Designing a minibinder against the sulfurtransferase PspE

An arginine stood out on the target's surface, flanked by a tyrosine-bearing loop, a hydrophobic patch and a cluster of acidic side chains. The target was the thiosulfate sulfurtransferase PspE from Listeriaceae, and the starting design was a helical minibinder of 93 residues.

Target sequence: MYTSISTKELDEKRKSYDIIDVRDRDAFLERHIEGAENIPIEELEEHLDHLSKEKNYAVICYSGKRSMLASEFLDSQGFQVTNVRGGMNEW

Starting binder: MSARSIVEAFAADVLDDPDLPELAPFKEELLSQPDMAGVKAVLERFLRLAQRLERETRDPELRKRARYAYKEGLSYVRLLRRAIERERRRAAQ

Here is the predicted structure of the unmutated complex.
């Protein structure tokens, strides 16, 4: 099971997370959180080898819904993940 | 990520936009489909409507929302296609 935080909580605890942005590359390039890594959600399964199970990931999309799907998936694969509720829409 | 959970997330994310009431009928229709072929057909009709709304809506804010709905819809379709293929592979084993 994964946890969720608000965008305010993420901003306050920014150093505690490695941020994964699962939006399309175009959306990421237009505006994103500094330091976030872009892994579009449809590519996520193929990039698992590049992720570390020792890191704490915060997963963000635009609204929080696709990142919820991504968080459920990464949690099922054994990663430590937290969904960012509200997404970039509320950043 | 299961195909059904992707459909449910799409409906909650995109089809519950109160500023685009033209999208509301798609939510019930989409969630009532018994198989993924029906889901795909509804999504294709949704994408055509969202694209038309973007072209025809004069309000800049509503146009932005229609563009968002279209782009998000495309992302969900790609994600759904991958999930259907993954489930097909699993069923074949």
């Amino acid at each position: 099971m994964y946890t969720s935080i608000s965008t305010k909580e993420l901003d306050e605890k920014r150093k505690s997370y490695d941020i994964i942005d699962v939006r399309d590359r175009d959306a990421f390039l237009e505006r994103h959180i500094e330091g976030a890594e872009n892994i579009p959600i449809e590519e996520l399964e193929e990039h698992l080898d590049h992720l570390s199970k020792e890191k704490n990931y915060a997963v963000i999309c635009y609204s929080g819904k696709r990142s919820m799907l991504a968080s459920e998936f990464l949690d099922s694969q054994g990663f430590q993940v937290t969904n960012v509720r509200g997404g970039m829409n509320e950043w | 990520m299961s195909a059904r959970s992707i459909v449910e997330a799409f409906a909650a994310d995109v089809l519950d936009d109160p500023d685009l009431p033209e999208l509301a009928p798609f939510k019930e229709e989409l969630l009532s489909q018994p198989d993924m072929a029906g889901v795909k057909a509804v999504l294709e009709r949704f994408l055509r409507l969202a694209q038309r709304l973007e072209r025809e809506t004069r309000d800049p804010e509503l146009r932005k929302r229609a563009r968002y709905a279209y782009k998000e819809g495309l992302s969900y379709v790609r994600l759904l296609r991958r999930a259907i293929e993954r489930e097909r592979r699993r069923a074949a084993q």

Every structure and binding outcome here was computed by a model, not measured.

Variant 1. Let's talk about Met1→Pro with Ala9→Met. The binder's Met1 lay against target Ile41, Leu69 and Phe73, and Ala9, in helix 1, also touched Leu69. The pair was predicted to hurt binding. The model found no reliable placement for the binder. Lost hydrophobic contact or crowding at position 9 could have been responsible.

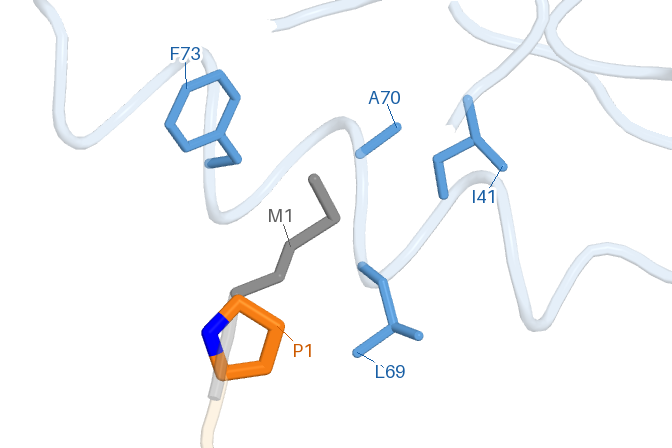
Met1→Pro beside target Ile41, Leu69 and Phe73, with the old side chain gray, the new one orange and target residues blue. In every panel, a dashed line is a polar contact in that particular model; only those that persist from model to model count as bonds in the text.

Variant 2. Arg48→Ala shortened a helix 3 residue that had no lasting target contact. It rendered the modelled binder no more or less sticky. Alanine made no contact either, which probably explained the tolerance.

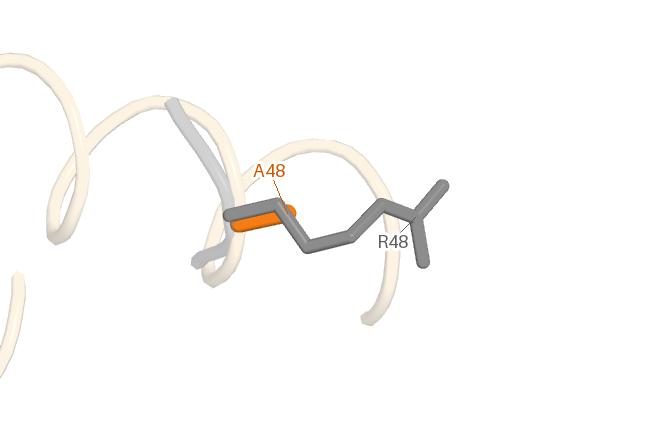
Arg48→Ala, with no target residue close enough to draw.

Variant 3. Ser32→Ala removed a hydroxyl in helix 2, outside the interface. Under this edit, predicted binding was essentially unaffected. The alanine likewise stayed clear of the target.

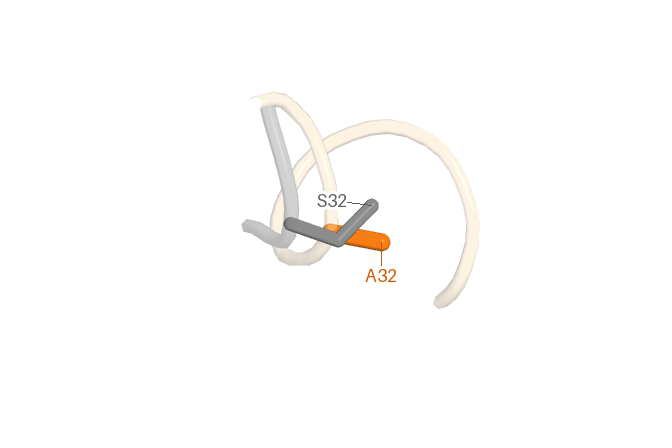
Ser32→Ala, with no target residue nearby.

Variant 4. Tyr68→Arg and Tyr76→Met replaced two helix 4 rings that rested on target Tyr62 and Arg66, respectively. From what the model said, the pair likely had little effect on binding. Arg68 lay against Tyr62 and hydrogen-bonded to it, while binder Met76 lost touch with Arg66. Binder Ser75 lost its hydrogen bond to Arg66, but binder Asp13 gained a salt bridge there, so gains and losses may have cancelled.

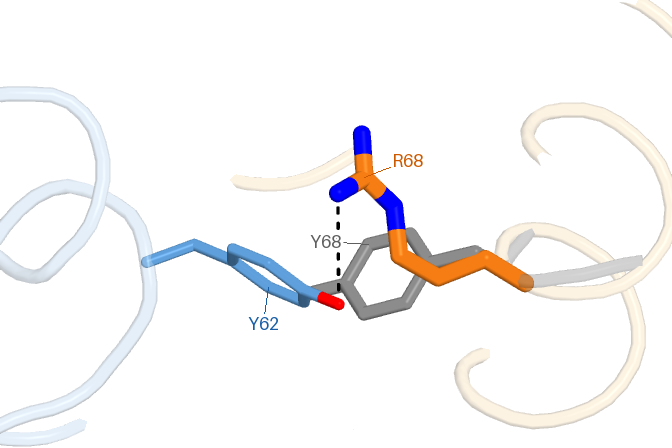
Tyr68→Arg beside target Tyr62, with the old binder laid onto the new pose.

Variant 5. Arg82→Glu reversed a charge in helix 4, where the arginine had formed a salt bridge with target Glu46 and a hydrogen bond to the backbone of Glu42. Taken alone, this edit was predicted to give looser binding than the running best. No dependable pose emerged, plausibly because the acidic cluster repelled the new carboxylate.

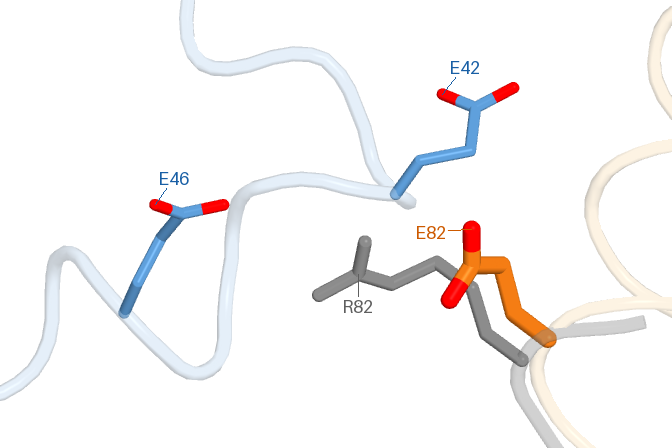
Arg82→Glu beside target Glu42 and Glu46.

Variant 6. Let's talk about Asp13→Gly with Arg86→Gln. Asp13, in helix 1, hydrogen-bonded to target Ser63 and leaned on Lys65, while Arg86, in helix 4, formed a salt bridge with target Glu45. The pair left predicted binding about the same. Glycine only grazed Lys65, but glutamine hydrogen-bonded to Glu45, and new contacts from binder Ser75 and Arg78 to target Glu42 may have compensated.

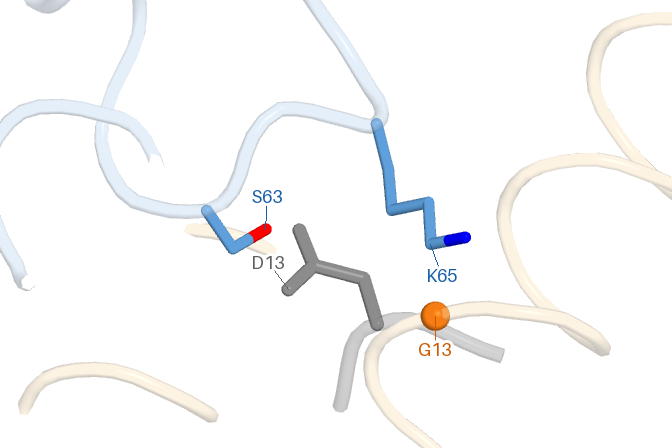
Asp13→Gly beside target Ser63 and Lys65.

Variant 7. Ala9→Lys put a long, charged side chain where a methyl group had met target Leu69. It rendered the modelled binder less sticky, with no convincing placement. Lysine may have been a poor neighbor for both the hydrophobic Leu69 and the target's positive Lys65.

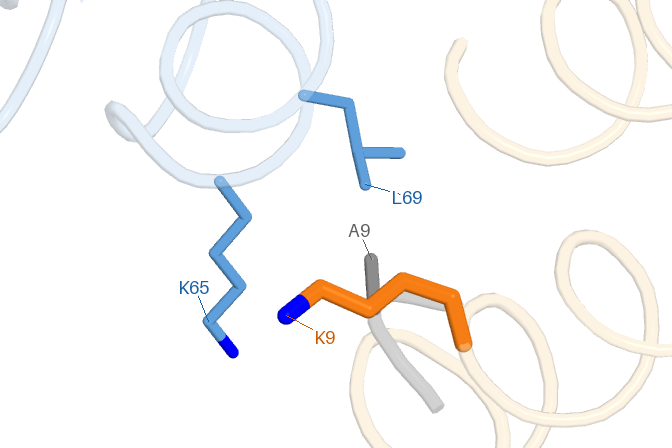
Ala9→Lys beside target Lys65 and Leu69.

Variant 8. Ala9→Glu and Leu79→Phe changed residues that touched target Leu69 and Ile41, respectively. Under these edits, predicted binding was worse, and the pose became uncertain. A charge against leucine or a bulkier side chain on helix 4 could each have been the cause.

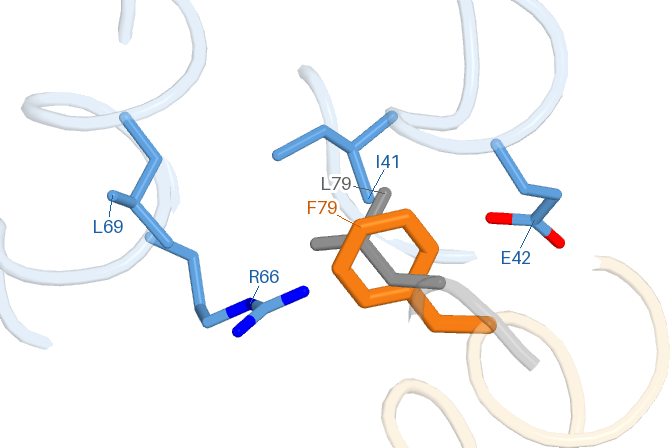
Leu79→Phe beside target Ile41, Glu42, Arg66 and Leu69.

Variant 9. Ala83→Gln lengthened a helix 4 residue with no persistent target contact. From what the model said, it likely enhanced binding, and the variant became the running best. Glutamine made no lasting contact either. Elsewhere, binder Glu72 settled against target Tyr62 and binder Met1 left target Ile41, shifts that did not clearly explain the gain.

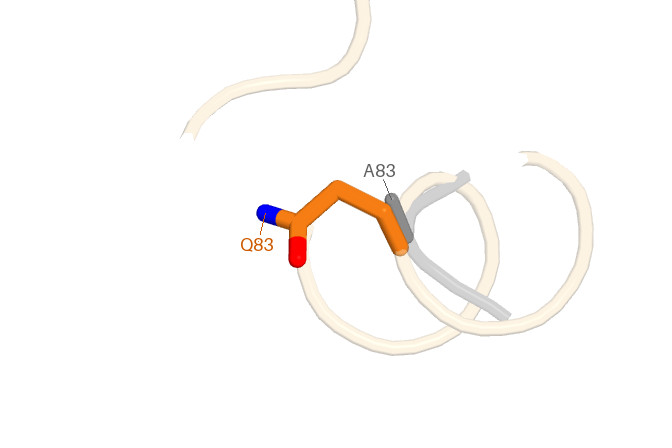
Ala83→Gln, with no target residue within drawing range.

Variant 10. Ala9→Ser added a hydroxyl beside target Leu69, and Leu43→Ile altered a helix 3 residue outside the interface. Taken together, they were predicted to give binding about as tight as the running best, and neither was kept. Serine preserved the Leu69 contact and isoleucine stayed off the target, consistent with little change.

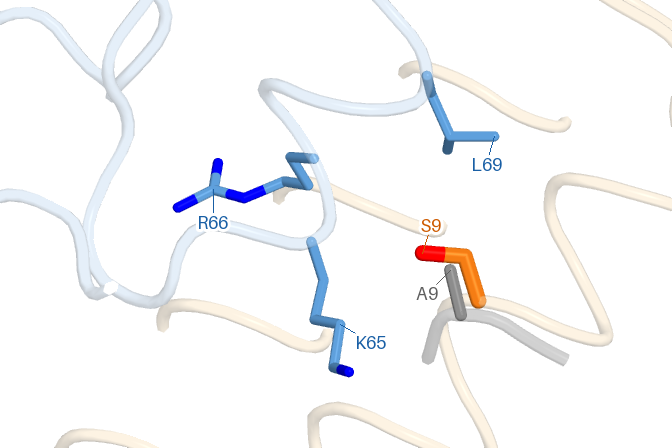
Ala9→Ser beside target Lys65, Arg66 and Leu69.

Variant 11. Let's talk about Ala3→Lys with Ala9→Ser, both in helix 1. Ala3 had no regular target partner, while Ala9 touched target Leu69. The pair helped predicted binding greatly, and both edits joined the running best. Lys3 found no partner, and Ser9 only brushed target Lys65, Arg66 and Leu69. Binder Met1 regained target Ile41, and binder Ser75 nestled against Arg66. These modest shifts hardly explained so large a gain, and neither edit could be credited alone.

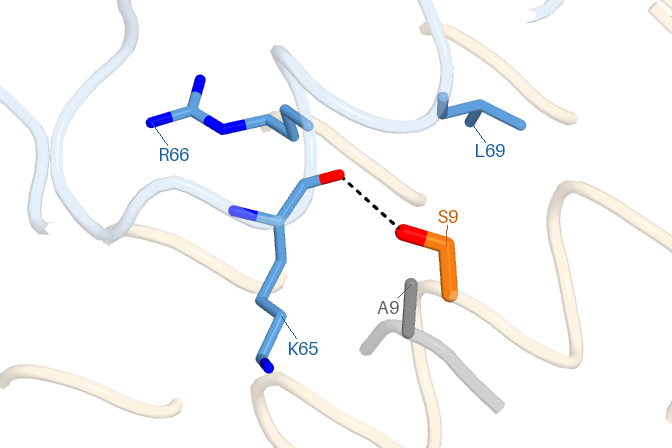
Ala9→Ser with target Lys65, Arg66 and Leu69 around it.

Variant 12. Ser9→Asn enlarged the residue that skimmed target Lys65, Arg66 and Leu69. It rendered the modelled binder about as sticky as before, so serine stayed. Asparagine hydrogen-bonded to the Lys65 backbone and rested on Leu69. Those gains may have been offset, as binder Glu72 left target Tyr62 and binder Arg82 lost its hydrogen bond to target Glu42.

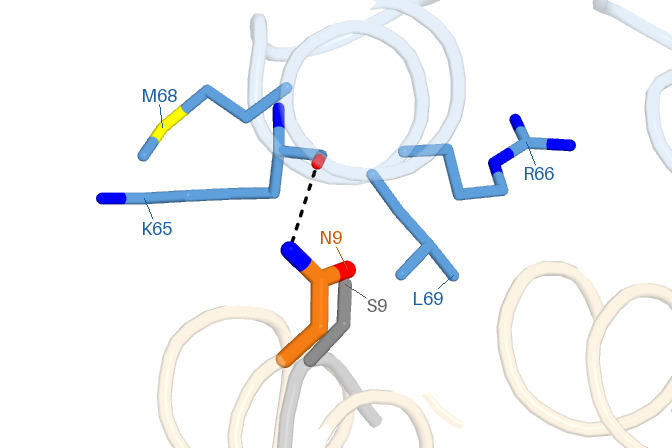
Ser9→Asn beside target Lys65, Arg66, Met68 and Leu69.

Variant 13. Tyr68→Arg, now on its own, replaced the ring lying on target Tyr62. Under this edit, computed binding was largely unaffected. Arginine also lay along Tyr62, suggesting that its long chain and flat tip could stand in for the ring.

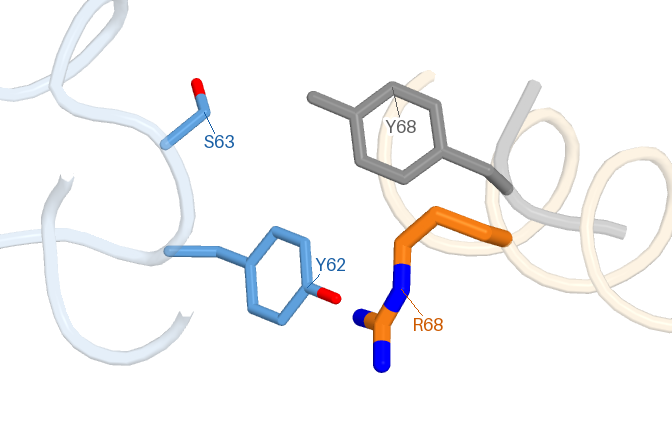
Tyr68→Arg beside target Tyr62 and Ser63.

Variant 14. Ala12→Pro changed a helix 1 residue in faint contact with target Lys65. From what the model said, it likely diminished binding severely. Proline held no target contact, and binder Glu72 parted from target Tyr62. Proline lacks the backbone amide hydrogen that helices rely on, so it may have distorted helix 1.

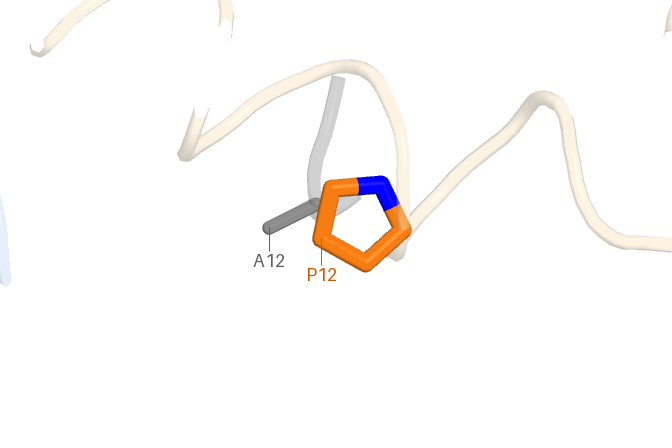
Ala12→Pro, with no target residue near enough to show.

Variant 15. Arg90→Met replaced a helix 4 residue that formed a salt bridge with target Glu45. Taken alone, it was predicted to leave binding about as tight as the running best. Methionine did not engage the target, and binder Arg82 and Arg86 lost hydrogen bonds to the backbone of target Glu42. The outer salt bridge seemed dispensable, perhaps because Arg86 also reached Glu45.

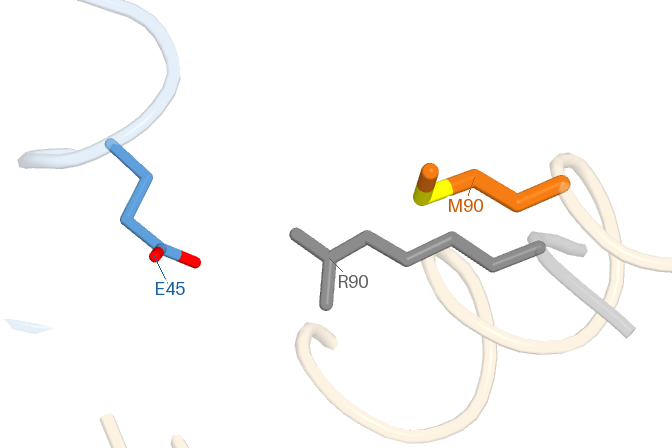
Arg90→Met beside target Glu45.

Variant 16. Let's talk about Arg45→Glu, a charge reversal in the binder's helix 3 at a position with no sustained target contact. It helped predicted binding and was carried forward. The glutamate also stayed off the target, while binder Ala12 closed onto target Lys65 and binder Glu72 left target Tyr62. The contacts offered no clear reason for the gain.

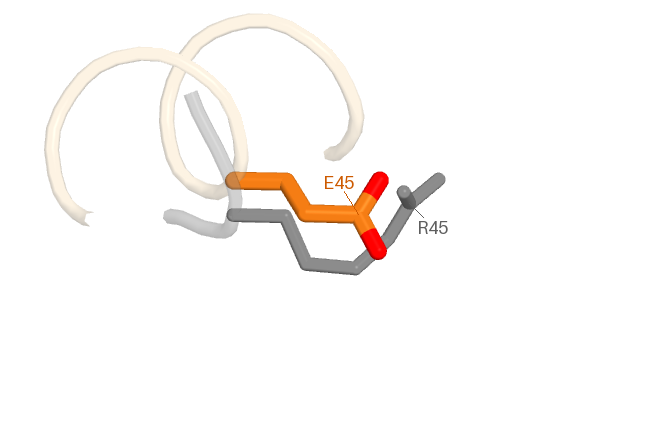
Binder Arg45→Glu, with no target residue close by.

Variant 17. Ser9→Thr added a methyl group to a serine that by now hydrogen-bonded to the backbone of target Lys65 and rested on Leu69. It rendered the modelled binder less sticky. Threonine touched Lys65 but kept neither original interaction, and binder Ala12 no longer sat against Lys65. Branching so near the backbone probably fitted poorly.

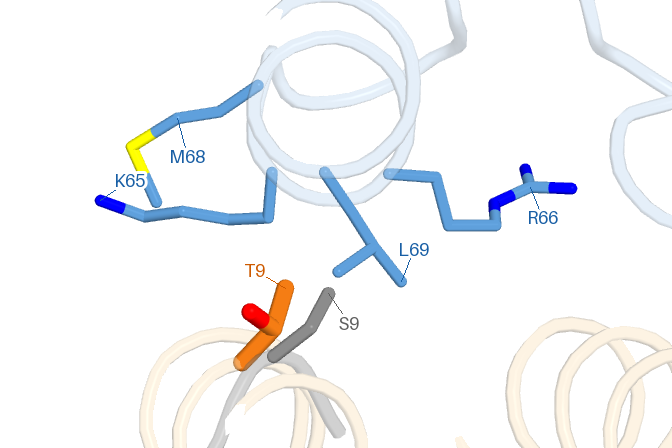
Ser9→Thr beside target Lys65, Arg66, Met68 and Leu69.

Variant 18. Ser9→Glu came with Arg86→Lys. The serine engaged target Lys65 and Leu69, while the arginine formed salt bridges with target Glu45 and Glu46 and hydrogen-bonded to the Glu42 backbone. Under these edits, predicted binding was far worse, and no trustworthy pose remained. Glutamate may have suited the Leu69 surface badly, and lysine offers fewer hydrogen bonds than arginine, but the effects could not be separated.

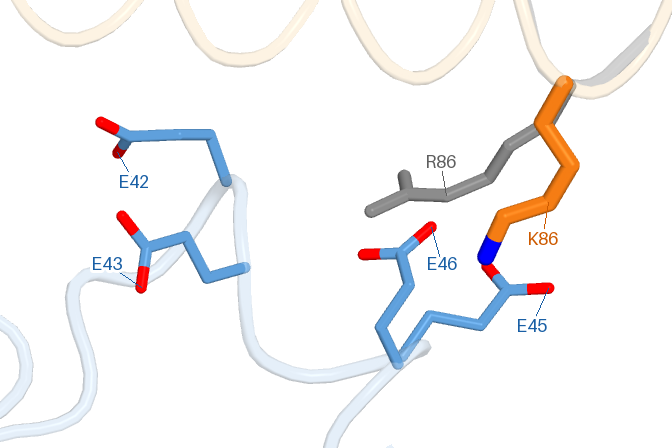
Arg86→Lys beside target Glu42, Glu43, Glu45 and Glu46, with the variant laid onto the earlier design's pose.

Variant 19. Ser9→Trp put the largest side chain where serine met target Lys65 and Leu69. Taken alone, it was predicted to give looser binding than the running best. Tryptophan spread over target Lys65, Met68, Leu69 and Glu72, hydrogen-bonding to the last. However, the bond to the Lys65 backbone vanished, and binder Leu79 left target Ile41. The ring probably shifted the binder at a cost its new contacts did not repay.

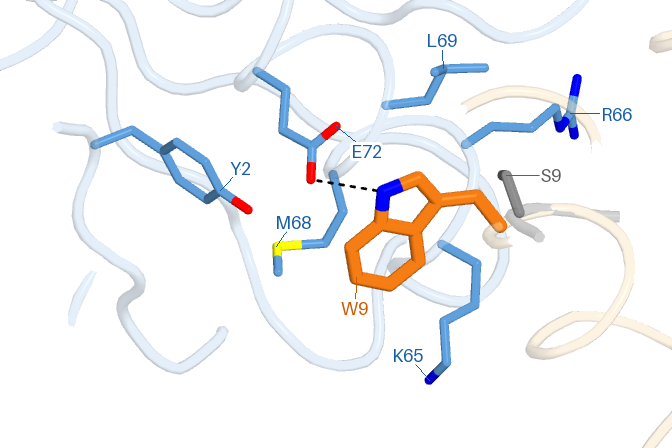
Ser9→Trp beside target Lys65, Met68, Leu69 and Glu72.

The overall best was variant 16, which carried Ala3→Lys, Ala9→Ser, Arg45→Glu and Ala83→Gln. It was predicted to bind far better than the start, with a confidently modelled interface.

Final binder: MSKRSIVESFAADVLDDPDLPELAPFKEELLSQPDMAGVKAVLEEFLRLAQRLERETRDPELRKRARYAYKEGLSYVRLLRRQIERERRRAAQ

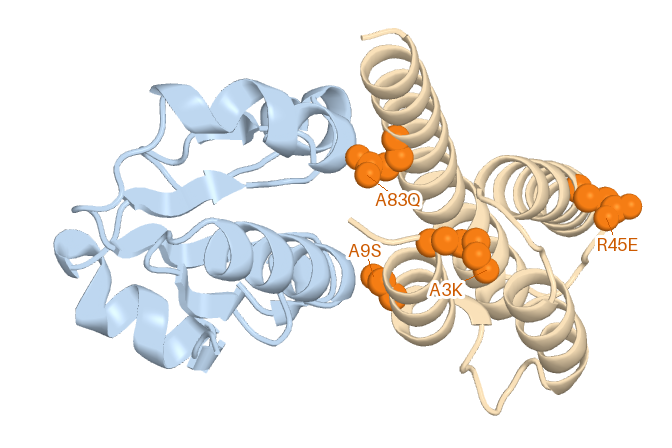
The final complex, with the target pale blue, the binder pale orange and side chains that differ from the start as orange spheres.

The predictions favored a binder that met each part of the site with matching chemistry. Binder arginines at 78, 82 and 86 faced the target's acidic Asp24, Glu42, Glu45 and Glu46, although glutamine at 86 was tolerated in a paired edit and the outlying Arg90 was replaceable. The binder's hydrophobic Met1 and Leu79 covered the target patch of Ile41, Leu69 and Phe73, though neither was edited alone. Binder Glu72, Ser75 and Tyr76 offered target Arg66 a counter-charge, a hydroxyl and a ring, while either tyrosine or arginine at binder position 68 suited target Tyr62.

At binder position 9, the predictions favored a compact side chain without a branch at the beta carbon: serine, asparagine or alanine. They disfavored threonine, lysine and tryptophan there, as well as proline at 12 and glutamate at 82. The best design also held Lys3, Glu45 and Gln83, none in steady contact with the target, so positions outside the interface deserved attention too.